# Designing a minibinder against a Roadblock/LAMTOR2 domain

A phenylalanine sits partway along a largely hydrophobic strand of the target, a Roadblock/LAMTOR2 domain-containing protein from Streptomyces. The starting design, a 72-residue minibinder, pairs its third strand with this one and lays its first helix alongside. All structures and binding effects here come from calculation rather than experiment.

Target sequence: MLAQNPGALVICDFLIGQEDVVVHTVATRERQAINPLAPAIQQQAGLDLEALSAYLKQAGEAGAGKPVVTASGNVAAVRLKLEGKGDAFLVVAVGDRPGAQDSARVSALAKALASQVR

Starting binder: MSILDILRKLLEELEKRYGKDITYDLEVIVKGDEEARRTTIEDVSGEEVYKIFKEGAKKYPFVILKIKPKEN

In silico complex, binder last:
Amino acid sequence: MLAQNPGALVICDFLIGQEDVVVHTVATRERQAINPLAPAIQQQAGLDLEALSAYLKQAGEAGAGKPVVTASGNVAAVRLKLEGKGDAFLVVAVGDRPGAQDSARVSALAKALASQVR
Amino acid sequence: MSILDILRKLLEELEKRYGKDITYDLEVIVKGDEEARRTTIEDVSGEEVYKIFKEGAKKYPFVILKIKPKEN
């Protein structure tokens, strides 16, 4: 068994259509893999601390594969379904600031990317 | 499934979108005891990105990998 599982964060930039999309993926051996992504979520969605705290709770309570979209509409977090112990989250941010995005589109993108890494 | 498997799948999606000859600008941040070390590497292939991350994950308890496709 050569696999080591340190904490890891992978950040990928995509260009989908004419919009920049940033994907953050984190995996940990511990619970609440979304917590390391809190600063990125806050910045990308333009959330104050109260909204951020509520969002993290909501996203952390949602079942695997069920995206939770920020009120800004441009960020979605989704827990990845893992076999065994550990936790993982994928966060998609469309654009570089909060804006009027179709939340259904962002949710569908997050779900599609999560299914690719299952 | 491991973070390495996730990275492989993300790189495959990038290749589908940009073509197999795509290169990347890469920022690798590894966290040691007291300091983070940052390295920037330009114009690397997807295979090189995977290798760099895999080797970093063996040496350090926390690795951050930022991947930006470089269009010509």

Each design mutates the best binder so far and is compared with it.

## The paired strands

What does Phe62His do at the start of the binder's third strand? Predicted binding is weaker. Phenylalanine rests on the target's Gly7, Ala8 and Leu9, whereas the histidine design finds no reliable placement. A smaller, more polar ring probably suits this nonpolar patch less well.

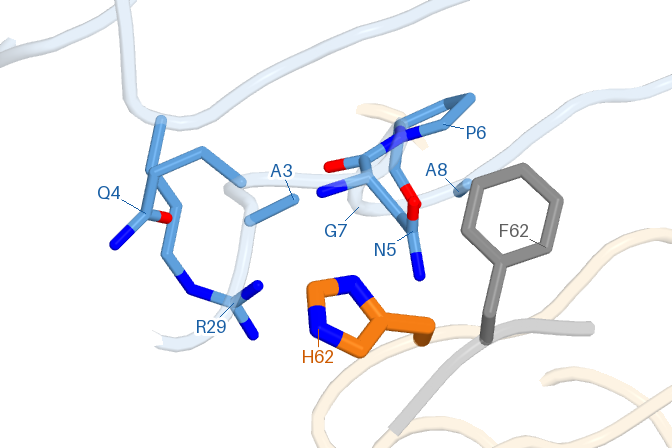
Phe62His near the target's Pro6, Gly7 and Ala8, with the old side chain gray, the new one orange and target residues blue. In every panel, a dashed line is a polar contact in that particular model; the text follows the consensus of the predictions, so the two can differ.

How does Ile64Ser fare, further along the strand? Predicted binding is about the same. Isoleucine lies against the target's Leu9 and serine only grazes it, suggesting that this contact is dispensable. Ile64 stays.

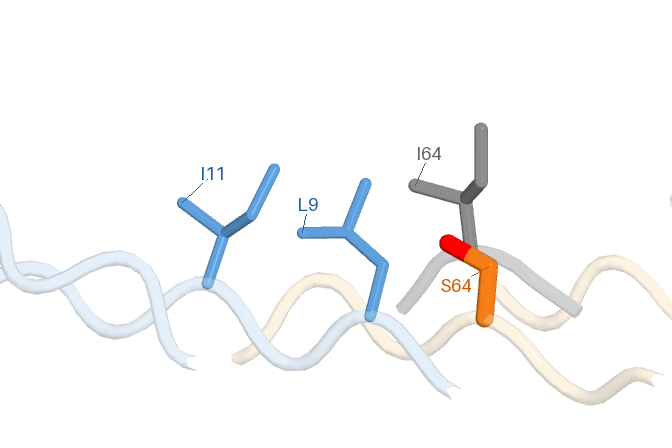
Ile64Ser beside the target's Leu9 and Ile11.

And Ile64Leu? It is predicted to impair binding. Both isomers touch the target's Leu9, so the contacts do not explain the difference.

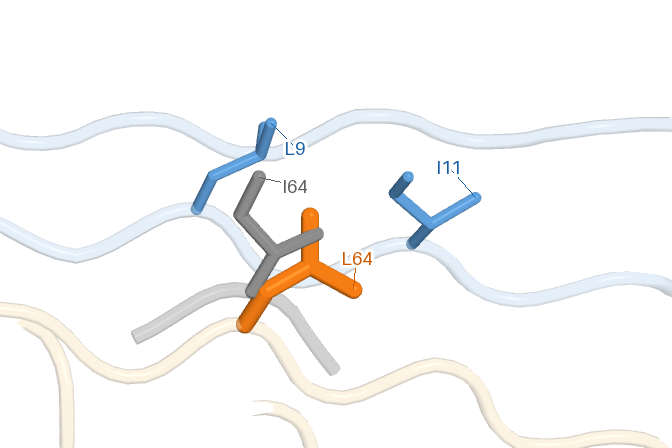
Ile64Leu with the target's Leu9 and Ile11.

## The helix tip

What happens with Ser2Ile, at the start of the binder's first helix? The complex is predicted to be much more stable. Serine has no lasting target contact, while isoleucine reaches the target's Leu82, plausibly burying nonpolar surface.

Nearby, the binder's Met1 leaves the target's Val117 and Arg118. The binder's Lys9 now lies against Arg118 and hydrogen-bonds to its backbone, and the binder's Leu10 meets Val117. This becomes the best design so far.

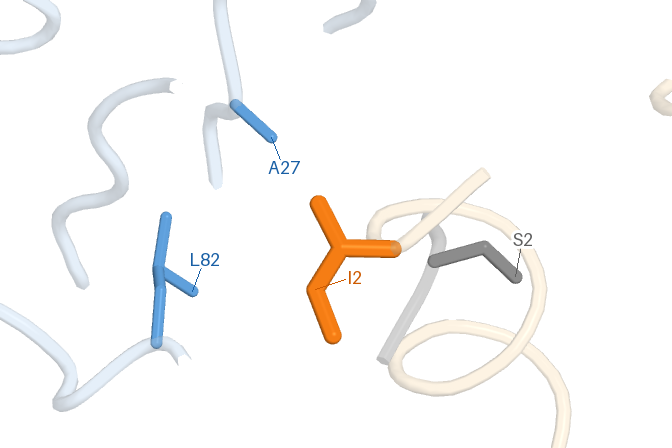
Ser2Ile near the target's Ala27 and Leu82.

## The middle of the strand

What comes of Ile64Thr? The result is a predicted loss. Threonine keeps isoleucine's branched shape and its contact with the target's Leu9. Polarity alone is an unconvincing cause, since serine was tolerated earlier.

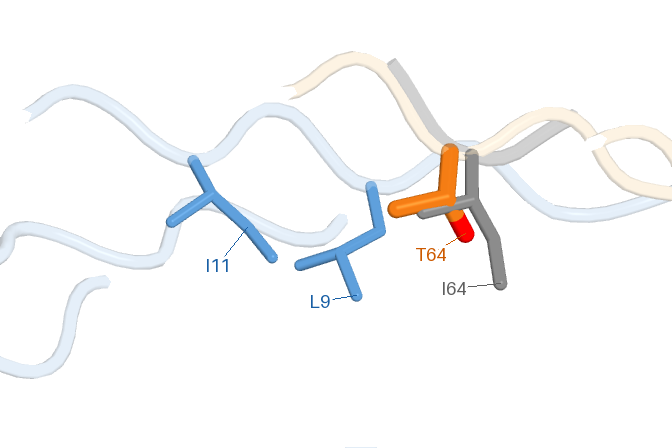
Ile64Thr next to the target's Leu9 and Ile11.

Does Lys66Arg make a difference? Predicted binding hardly changes. Arginine keeps lysine's contact with the target's Ile11 and adds a salt bridge to the target's Asp13, which the binder's Lys68 also touches. The cost of pulling charges from water may offset their attraction. Lys66 stays.

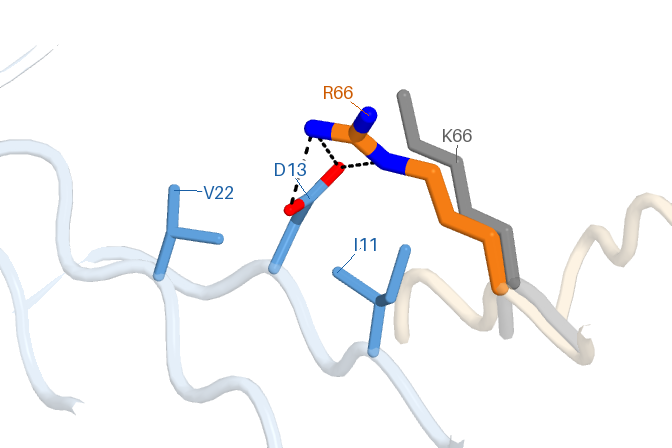
Lys66Arg with the target's Ile11, Asp13 and Val22.

## The early turns of the helix

How does the first helix take Ile3Tyr? This design is predicted to bind more weakly. Isoleucine nestles among the target's Ala8, Val10, Thr25, Val26 and Ala27. Tyrosine keeps the alanines and reaches Gly7 but loses the rest, suggesting that its ring fits the hollow poorly.

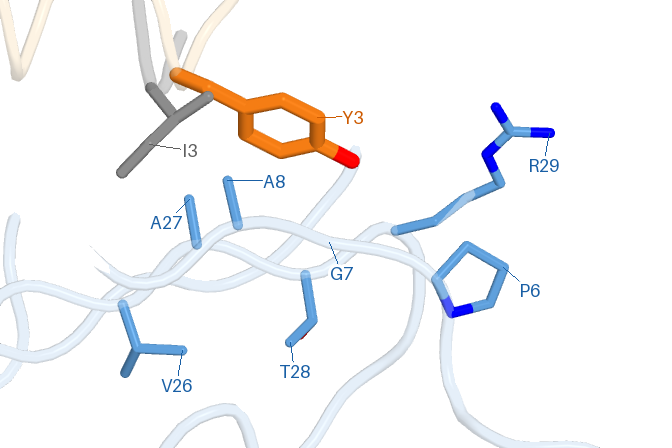
Ile3Tyr near the target's Gly7, Ala8, Val26 and Ala27.

What about Ile6Met, one turn on? It is predicted to destabilize the complex. Methionine keeps isoleucine's contacts with the target's Thr25 and Val117 and adds Leu80.

Further along, the binder's Leu10 trades the target's Val117 for Phe14, and the binder's Leu14 gains the target's Cys12. The binder's Lys9 stops packing against the target's Arg118, and the binder's Tyr18 loses its hydrogen bond to the target's Leu15. The longer side chain may unsettle the helix.

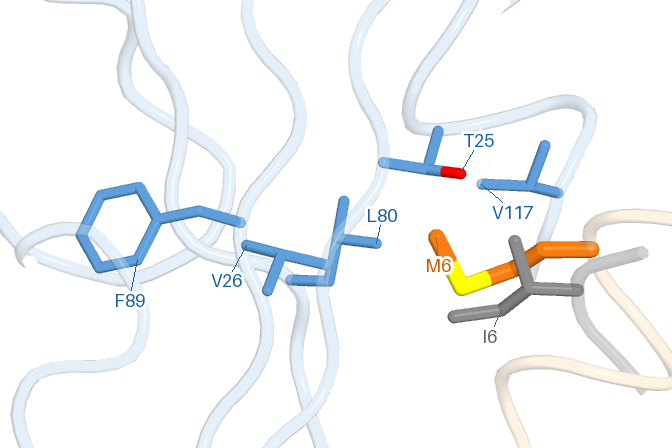
Ile6Met among the target's Thr25, Leu80 and Val117.

## The ends of the strand

What follows from Phe62Ile? Predicted binding is far weaker. Phenylalanine here covers the target's Gly7, Ala8, Leu9 and Pro36, while isoleucine merely brushes Gly7. The binder's Lys9 also loses the target's Val117 and Arg118. Hydrophobicity apparently cannot replace the reach of a flat ring.

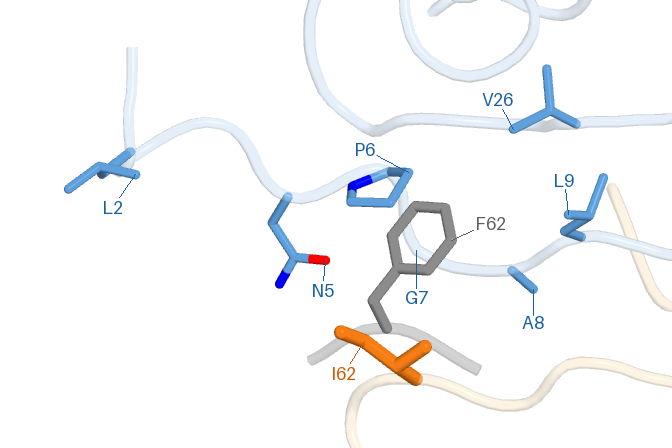
Phe62Ile beside the target's Gly7, Ala8 and Leu9.

What is the effect of Pro69Ser, at the strand's other end? There is a large predicted loss. Proline makes only glancing contact with the target's Asp13, yet the serine design has no dependable bound position. That contact explains little, though proline's ring may hold the backbone in a useful shape.

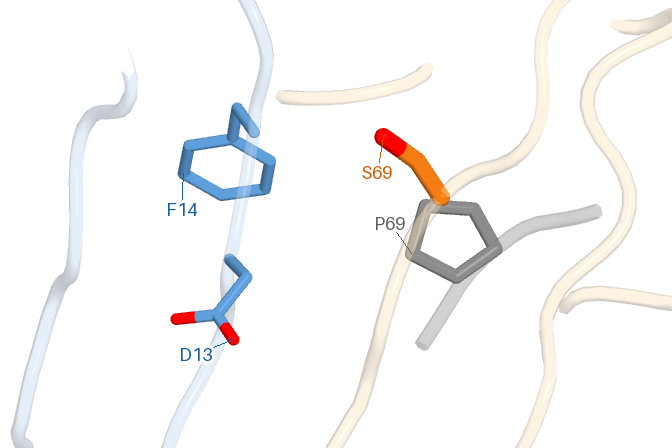
Pro69Ser near the target's Asp13 and Phe14.

## The far end of the helix

How does Arg17Lys, which keeps the positive charge, compare? It is predicted to impair binding severely. Arginine hydrogen-bonds to the backbone of the target's Leu15 and leans on Ile16, while lysine keeps only the hydrogen bond. The binder's Ile6 gains the target's Leu80, but its Lys9 and Leu10 lose the target's Arg118 and Val117, respectively. Charge alone seems insufficient.

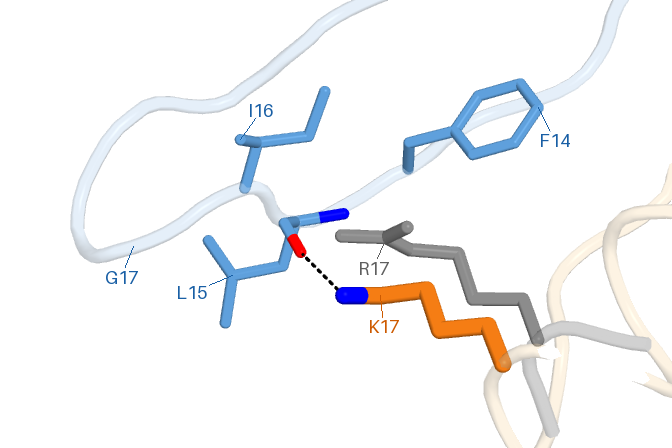
Arg17Lys beside the target's Leu15 and Ile16.

And the nonpolar Arg17Leu? Predicted binding is weaker. Leucine touches the target's Phe14, but its side chain cannot hydrogen-bond to Leu15, and it misses Ile16. The binder's Lys9 and Leu10 lose the same contacts as in the lysine design.

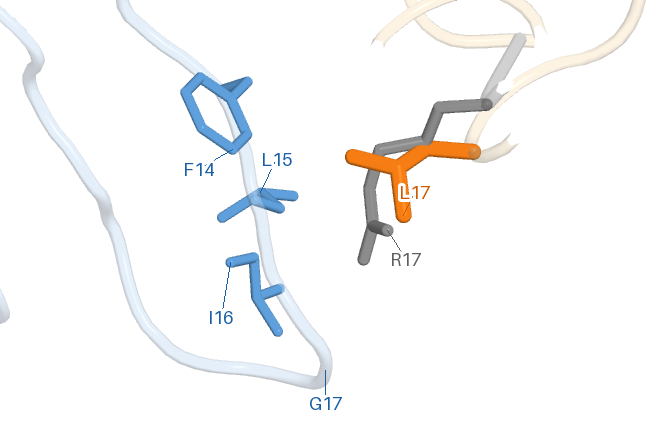
Arg17Leu with the target's Phe14, Leu15 and Ile16.

## The second helix

What does Phe53Thr do? It is predicted to destabilize the complex greatly. Phenylalanine reaches from the binder's second helix to the target's Ala8 and Val10, and with threonine no convincing arrangement emerges. The short, polar side chain probably leaves a gap over these residues.

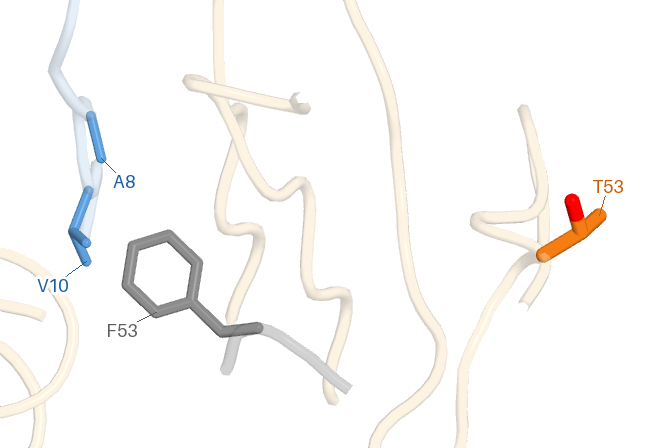
Phe53Thr laid onto the earlier design's pose, with the target's Ala8 and Val10.

## The loops flanking the target strand

How does Arg17Tyr fare? This design is predicted to bind much more weakly. Tyrosine hydrogen-bonds to the backbone of the target's Leu15 and Gly17, and rests on Leu15 instead of Ile16. Among other shifts, the binder's Phe62 loses the target's Pro36. Every replacement tried for Arg17 gives up Ile16, so arginine may be valuable for combining that packing with a hydrogen bond.

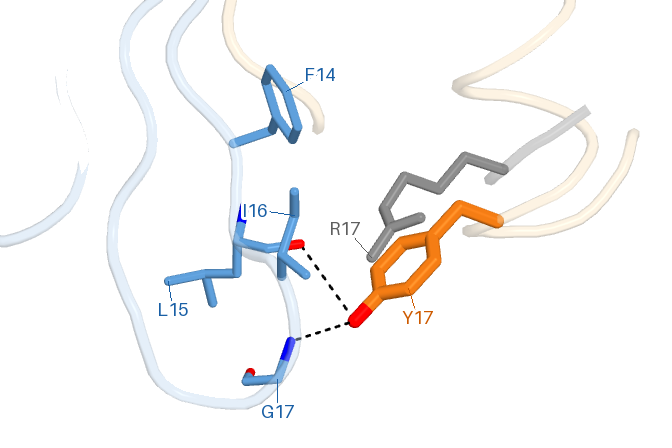
Arg17Tyr near the target's Leu15, Ile16 and Gly17.

What does the added hydroxyl of Phe62Tyr bring? Predicted binding is far weaker. Tyrosine retains the target's Gly7 but loses Ala8, Leu9 and Pro36, and contacts along the binder's first helix rearrange. Together with histidine and isoleucine, this suggests that the patch selects for both phenylalanine's shape and its nonpolar character.

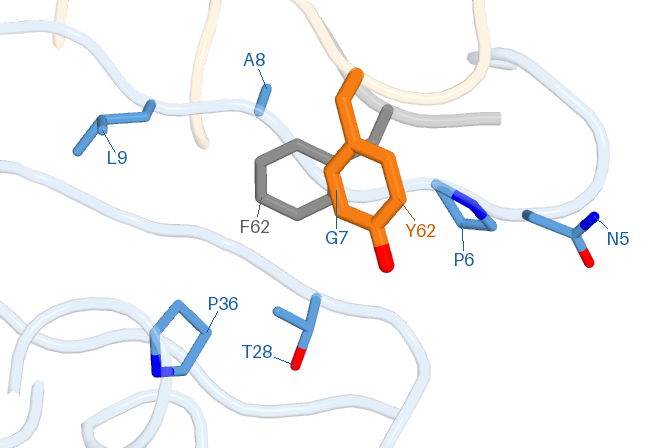
Phe62Tyr with the target's Gly7, Ala8, Leu9 and Pro36.

## The face of the first helix

What happens with Glu13Trp, midway along the helix? The design is predicted to bind more tightly. Glutamate scarcely reaches the target's Gln116, whereas tryptophan lies against Phe14, Leu113 and Gln116. Its broad ring plausibly covers nonpolar surface that a carboxylate suits poorly.

The binder's Ile2 takes over from Lys9 against the target's Arg118, and Lys9's backbone hydrogen-bonds to the target's Gln116. The binder's Leu14 replaces Leu10 against the target's Cys12. Trp13 joins Ile2 in the best design so far.

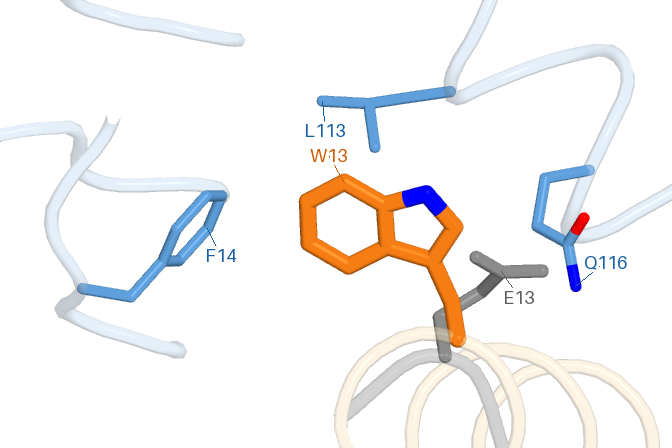
Glu13Trp among the target's Phe14, Leu113 and Gln116.

What comes of Ile3Leu? It brings a large predicted loss. Leucine keeps most of isoleucine's contacts but trades the target's Val26 for Leu9. The binder's Ile2 loses the target's Arg118, and the binder's Lys9 loses its bond to Gln116. Tyrosine also missed Val26, so isoleucine's particular shape may seat the helix best.

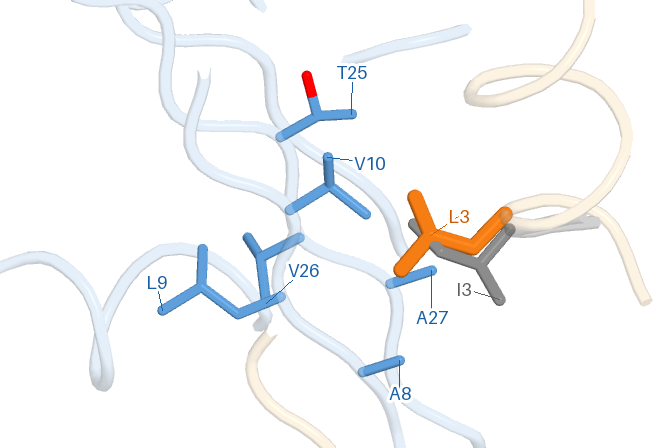
Ile3Leu near the target's Ala8, Leu9, Val10 and Val26.

## What this target wants

The best design overall carries Ser2Ile and Glu13Trp. Its predicted binding is much stronger than that of the start, and its interface is modelled with confidence.

Final binder: MIILDILRKLLEWLEKRYGKDITYDLEVIVKGDEEARRTTIEDVSGEEVYKIFKEGAKKYPFVILKIKPKEN

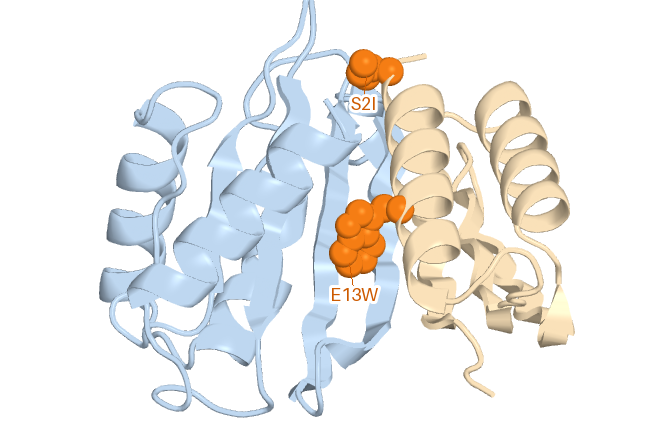
The final complex, with the target pale blue, the binder pale orange and the side chains that differ from the start as orange spheres.

The predictions favor a paired strand with closely fitted nonpolar side chains beside it. The binder's Pro61, Val63, Leu65 and Ile67 form backbone hydrogen bonds along the target's Gly7, Leu9, Ile11 and Asp13. Phenylalanine is preferred at binder positions 53 and 62, over the target's Ala8 and its neighbors, and proline at position 69.

On the binder's first helix, the predictions favor a hydrophobic residue at position 2 against the target's Leu82, isoleucine at 3 and 6, and a broad aromatic at 13 between the target's Phe14 and Leu113. At position 17 they favor arginine, which engages both the target's Leu15 backbone and Ile16.

They argue against assuming that similar side chains are interchangeable, since Ile3Leu, Arg17Lys and Phe62Tyr all bring large predicted losses. Nor does an extra contact guarantee a predicted gain: the salt bridge from binder position 66 makes little difference, and none of the replacements at position 64 improves on isoleucine.